The binder covered a largely helical surface of a HEPN domain-containing protein, where lysine and arginine side chains gave way to small nonpolar residues and then to an acidic patch. Every structure and every effect on binding described here was predicted by computation, not measured.

The target sequence was: MNEYKKLLSLSLEELEIAALLLDREHYRTCLSRSYYSIYYATQALLLSQNLYASTHKGTIRLFGQHFVKTGQFSSEWAKILSDAYELRQLSDYDADFTGTFAEAKKSLEQAKAFVAEVEKLLNAQ

The starting minibinder, of 66 residues, was: MFKLSKKKLKKALKVAEELEKMGLSPEEAYAYVLDKTDYDVDITYLFKQAGSAEEAIKEAKRRLKQ

This is the structural model for those sequences.
């Protein structure tokens, strides 16, 4: 069994959850789940290359070093990952942060695009 | 939250001063920052919050004076 495929499955589950949360107007949690979908997809990429990171910042850095620097992803995808991480931090730890529909919808759409790009790369030989 | 060491602040300042001279688009500038900082999340965050090379220079200098 390919372990990175398990991580992709978790990523897709987070996307489904994020969409339900958006529909129910739970914007903070939609932002958090959108990040975790990106995170798991990124972890799948890292694992496919036998790379491992135990922290969120380590994951972001290795993605940049091994997938952006190499030209496999443009720097815009690094920005999407970084921005999603920051929004998750606000959603989880800033009691004054509520999030908006626009922010949550944008983050979810970016997460869908990110996961689709990861799937495309991992399915290509 | 994103506290930077003096070493990282000096690196951020050097990169910001280089970037100020180059006249890059926002997207090109971000890619330059990523490359020159070796994808360091803390340094990259300083540039994102600053919004421009000029503001990144001011912020890095301000923190270095502490």
């Amino acid at each position: 069994m390919n372990e990175y495929k398990k991580l992709l499955s978790l990523s897709l589950e987070e996307l489904e959850i994020a969409a339900l949360l958006l529909d129910r107007e739970h914007y903070r949690t939609c932002l958090s789940r959108s990040y975790y979908s990106i995170y798991y997809a990124t972890q799948a990429l890292l694992l496919s290359q036998n790379l491992y990171a135990s922290t969120h910042k380590g994951t972001i850095r290795l993605f940049g070093q091994h997938f952006v620097k190499t030209g496999q992803f443009s720097s815009e995808w690094a920005k999407i990952l970084s921005d999603a991480y920051e929004l998750r931090q606000l959603s989880d730890y800033d009691a004054d942060f509520t999030g908006t529909f626009a922010e949550a919808k944008k983050s979810l759409e970016q997460a869908k695009a990110f996961v689709a790009e990861v799937e495309k790369l991992l399915n290509a030989q | 939250m994103f506290k930077l060491s003096k070493k990282k602040l000096k690196k951020a300042l050097k990169v910001a001063e280089e970037l100020e001279k180059m006249g890059l688009s926002p997207e090109e500038a971000y890619a330059y920052v990523l490359d020159k900082t070796d994808y360091d999340v803390d340094i990259t965050y300083l540039f994102k919050q600053a919004g421009s090379a000029e503001e990144a220079i001011k912020e890095a200098k301000r923190r270095l004076k502490q």

A binder loop, Asp38 to Asp40, lay against the target's Arg61 and its neighbours, flanked by the binder's second and third helices. Each round applied swaps to the current lead, initially this design, and only improvements were carried forward.

Round 1 changed phenylalanine 2 to tyrosine and aspartate 40 to asparagine. Phe2 had grazed target Lys57, and Asp40 had formed a salt bridge with target Arg61. So edited, the binder was predicted to bind less strongly. It could not be placed reliably, though losing the charge facing Arg61 was a plausible cost.

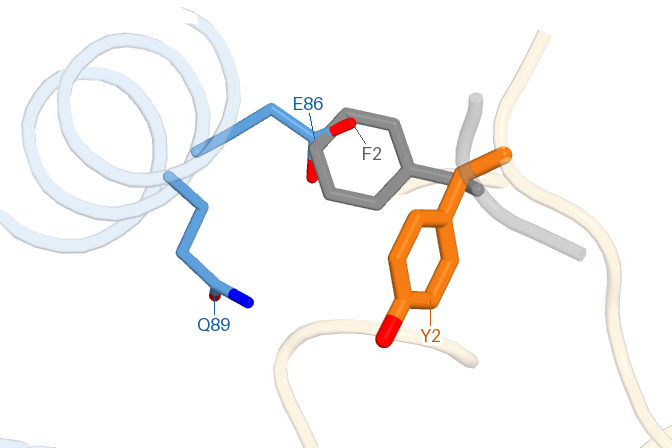
Phenylalanine 2 to tyrosine is shown near target Glu86 and Gln89, with the old side chain gray, the new one orange and target residues blue. Each close-up shows one of several predicted models, with close polar atoms joined by dashes; the text counts only contacts that most of the models share.

Round 2 swapped phenylalanine 2 to glutamine, leucine 34 to arginine and tyrosine 39 to arginine. Leu34, in the second helix, had rested on target Ser75, while Tyr39 had lain across target Arg61, Gly64, Gln65, Val68 and Lys69. The model suggested that these swaps hindered recognition. No dependable arrangement emerged; arginine may have suited the basic surroundings of position 39 poorly.

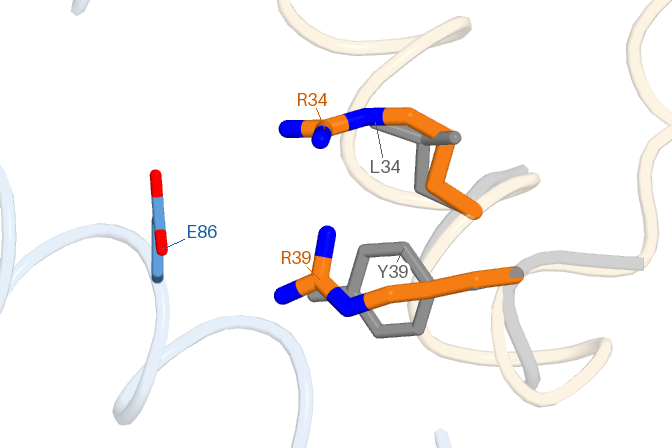
Tyrosine 39 to arginine and leucine 34 to arginine are shown with target Glu86.

Round 3 changed glutamate 27 to glycine and lysine 48 to arginine. Glu27 had sat near the like-charged target Glu76; Lys48, in the third helix, had bonded to target Ser82, Asp83 and Glu86. The pair appeared to impair predicted binding. The binder's position became uncertain, perhaps because glycine loosened the second helix.

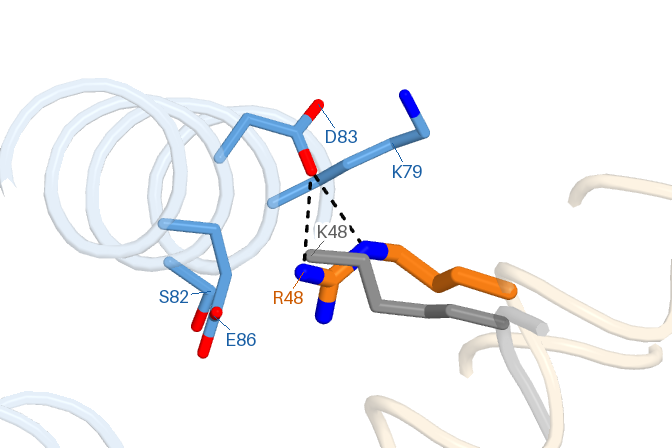
Lysine 48 to arginine is shown with target Lys79, Ser82, Asp83 and Glu86.

Round 4 swapped glutamate 27 to lysine and leucine 34 to methionine, opposite target Glu76 and Ser75 respectively. In their presence, computed binding appeared diminished. The charge reversal might have relieved a repulsion, and no trustworthy contacts were available to explain the decline.

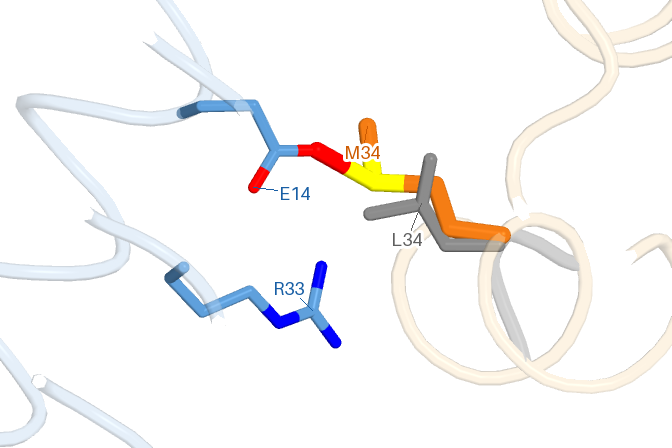
Leucine 34 to methionine is shown with target Glu14 and Arg33.

Round 5 changed threonine 37 to glutamate and tyrosine 39 to histidine. Thr37 had only brushed target Arg61, against which Tyr39 also rested. With these swaps, the binder was expected to bind less strongly. Its placement was doubtful, and the smaller ring may have covered the target helix less well.

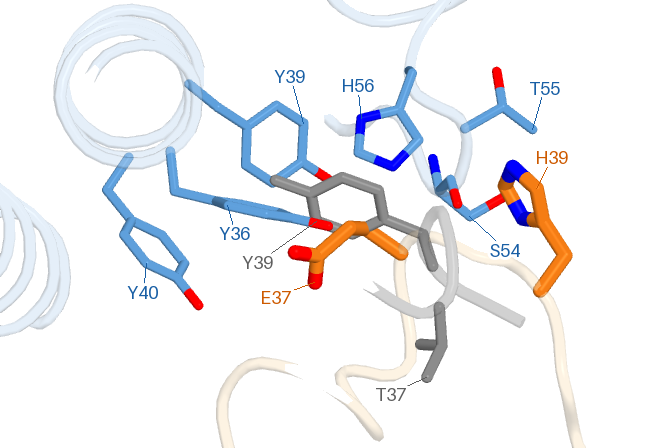
Tyrosine 39 to histidine and threonine 37 to glutamate are shown with target Tyr36, Tyr39, Tyr40 and His56.

Round 6 swapped tyrosine 30 to serine and tyrosine 45 to arginine. The rings had leaned on target Lys79 and Glu86 respectively. The model suggested that the pair enhanced recognition, and this design became the current lead. Arg45 still lay against Glu86 and added a salt bridge, a likely benefit, although neither swap was tested alone. Ser30 scarcely reached Lys79. Binder Leu34 shifted from target Ser75 to Ala78 and Lys79, while binder Tyr39 gained target Ala78 but lost Gln65 and a hydrogen bond to the Lys69 backbone.

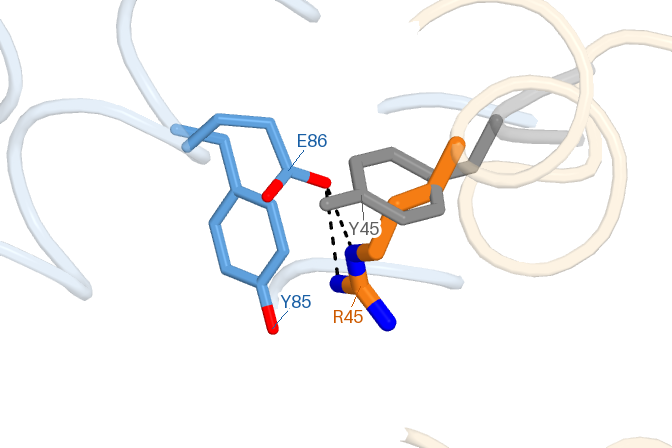
Tyrosine 45 to arginine is shown with target Tyr85 and Glu86.

Round 7 changed aspartate 38 to asparagine, tyrosine 39 to serine and lysine 48 to aspartate. Asp38 had engaged target Gln65 and Lys69, Tyr39 the patch around target Val68, and Lys48 target Ser82 and Asp83. The swaps appeared to impair modelled binding severely. No convincing complex formed, plausibly because they removed salt bridges and a ring while setting an acid opposite Asp83.

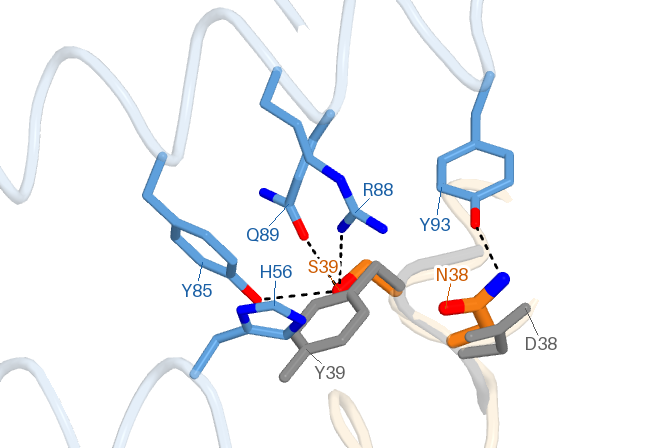
Tyrosine 39 to serine and aspartate 38 to asparagine are shown with target His56, Tyr85, Arg88, Gln89 and Tyr93.

Round 8 swapped tyrosine 39 to lysine and arginine 45 to lysine. Tyr39 had covered target Gly64, Val68, Lys69 and Ala78, and Arg45 had paired with target Glu86. With both lysines present, predicted binding appeared greatly diminished. The geometry was unresolved, but lysine probably replaced neither a flat ring nor arginine's broad hydrogen-bonding head well.

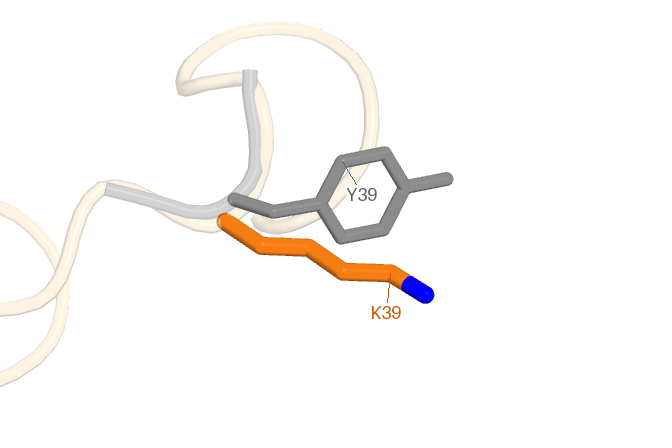
Tyrosine 39 to lysine is shown, with no target residue close enough to draw.

Round 9 changed valine 41 to tryptophan and glutamine 49 to histidine, both in the third helix. Val41 had touched target Lys57, Ile60 and Tyr85; Gln49 had no lasting partner. So altered, the binder was predicted to bind far more strongly, and it became the current lead. Trp41 kept valine's contacts, extended to target Ser82 and Glu86, and hydrogen-bonded to Ser82. His49 lay against Glu86 and hydrogen-bonded to it. The large indole probably filled space that valine had left open, though the two swaps' contributions could not be separated.

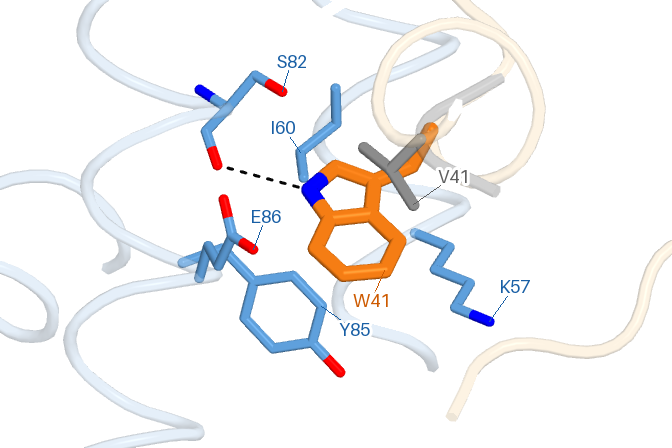
Valine 41 to tryptophan is shown with target Lys57, Ile60, Ser82, Tyr85 and Glu86.

Round 10 swapped threonine 44 to aspartate and lysine 48 to arginine. Thr44 had skimmed target Ser82, and Lys48 had bridged to target Asp83 and Glu86. The model suggested that the pair hindered recognition. Arg48 kept those bridges and both new residues hydrogen-bonded to Ser82, but Asp44 approached Asp83, where repulsion may have outweighed the gains.

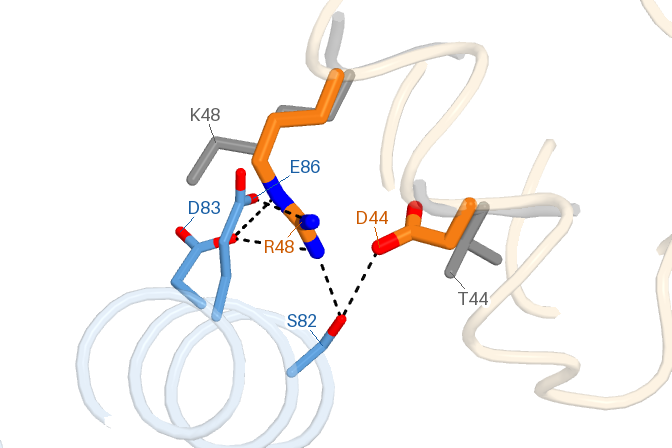
Lysine 48 to arginine and threonine 44 to aspartate are shown with target Ser82, Asp83 and Glu86.

Round 11 changed alanine 31 to valine and tyrosine 39 to alanine. Ala31 had just reached target Ser75, while Tyr39 had covered the patch around target Val68. The swaps appeared to impair computed binding greatly. No reliable placement remained, consistent with loss of the ring's packing, although valine may also have crowded its neighbours.

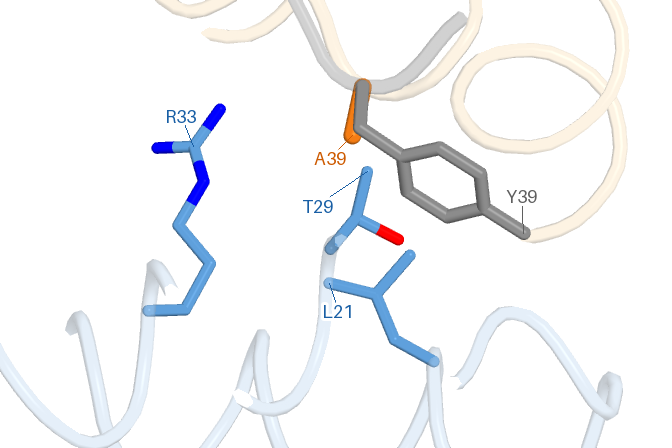
Tyrosine 39 to alanine is shown with target Leu21, Thr29 and Arg33.

Round 12 swapped aspartate 40 to leucine and arginine 45 to lysine, at the salt bridges to target Arg61 and Glu86 respectively. In their presence, predicted binding appeared sharply diminished. The new contacts were uncertain, but leucine could offer Arg61 no countercharge, and lysine may have held the acidic patch less well.

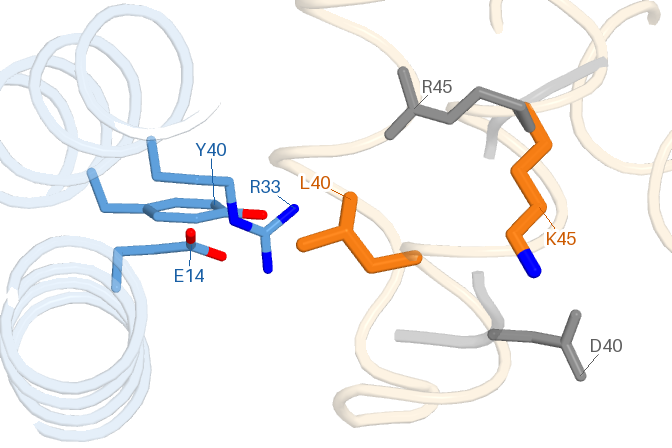
Arginine 45 to lysine and aspartate 40 to leucine are shown with target Glu14, Arg33 and Tyr40.

Round 13 changed leucine 34 to methionine and aspartate 40 to glutamate. Leu34 had lightly met target Ser75, Ala78 and Lys79, and Asp40 had paired with target Arg61. Thus edited, the binder was expected to bind less strongly. Met34 settled closer against those neighbours, but Glu40 touched Arg61 without a salt bridge, suggesting that the acid's length mattered as well as its charge.

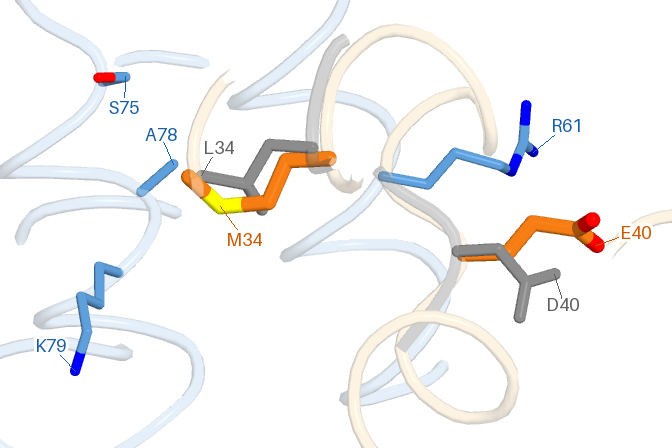
Leucine 34 to methionine and aspartate 40 to glutamate are shown with target Arg61, Ser75, Ala78 and Lys79.

Round 14 swapped aspartate 38 to tyrosine and aspartate 42 to glutamate. These acids had paired with target Lys69 and Lys57 respectively. The model suggested that the swaps strongly hindered recognition. The binder found no clear seat, possibly because both charge pairs were disturbed.

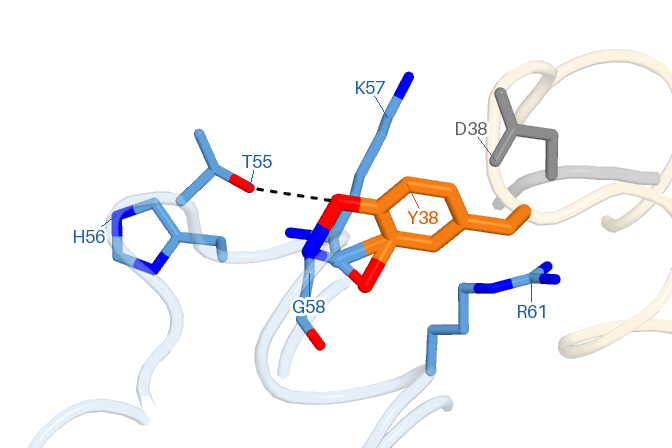
Aspartate 38 to tyrosine is shown with target Thr55, His56, Lys57, Gly58 and Arg61.

Round 15 changed glycine 23 to glutamate, serine 30 to tyrosine and lysine 48 to arginine. Gly23, in a loop, had no steady partner; Ser30 had grazed target Lys79, and Lys48 had bridged to target Asp83 and Glu86. The swaps appeared to improve predicted binding and passed into the current lead. The restored Tyr30 lay on Lys79, Arg48 touched target Ser82 and paired with Asp83, and Glu23 made no lasting contact. Elsewhere, binder Phe2 gained target Glu86 and Leu90, while binder Asp38 lost its bridge to target Lys69. Added packing may have helped, but no swap was isolated, and Arg48 had also featured in unsuccessful rounds.

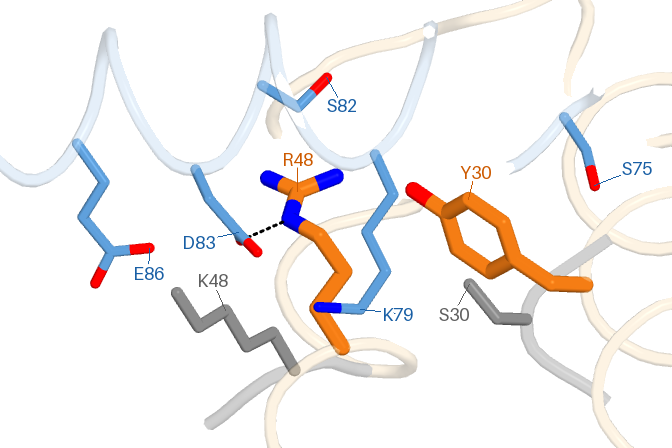
Lysine 48 to arginine and serine 30 to tyrosine are shown with target Ser75, Lys79, Ser82, Asp83 and Glu86.

Round 16 swapped phenylalanine 2 to methionine, leucine 34 to phenylalanine and aspartate 42 to tyrosine. Phe2 had rested on target Glu86, Gln89 and Leu90, and Leu34 on target Ser75, while Asp42 had paired with target Lys57. With these swaps present, modelled binding appeared much diminished. The complex was poorly defined; the lost charge and added bulk were both possible causes.

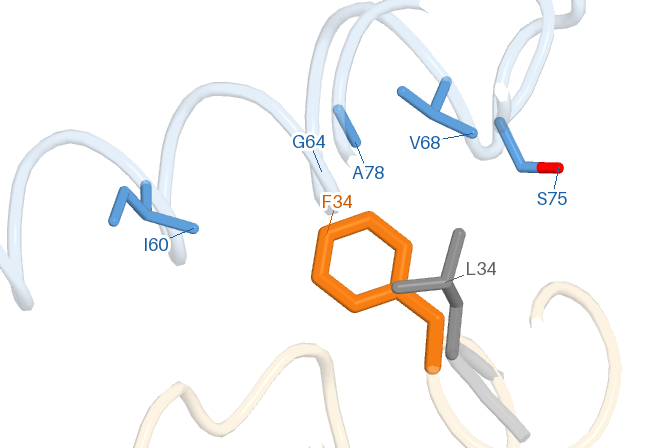
Leucine 34 to phenylalanine is shown with target Ile60, Gly64, Val68, Ser75 and Ala78.

The best design came from round 15. It had a confidently modelled interface and was predicted to bind far better than the start, from which it differed by Glu23, Trp41, Arg45, Arg48 and His49.

Its sequence was: MFKLSKKKLKKALKVAEELEKMELSPEEAYAYVLDKTDYDWDITRLFRHAGSAEEAIKEAKRRLKQ

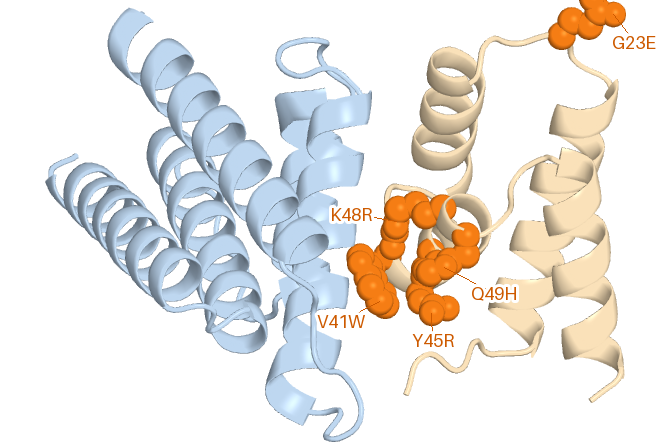
The whole final complex is shown with the target pale blue, the binder pale orange and side chains that differ from the start as orange spheres.

The predictions favored a binder with central aromatic residues and matched charges on either side. Tyr39 covered the target helix around Gly64 and Val68, and Trp41 spanned target Ile60, Ser82 and Tyr85. Short acids suited the basic side, with Asp38, Asp40 and Asp42 meeting target Gln65, Arg61 and Lys57. Arg45, Arg48 and His49 supplied positive charge or hydrogen bonds to target Asp83 and Glu86, while Phe2, Tyr30 and Leu34 packed at the margins. Although swaps always came in groups, the predictions disfavored every design that replaced Tyr39, Leu34 or one of those aspartates, exchanged Arg45 for lysine, or set an acid opposite target Asp83.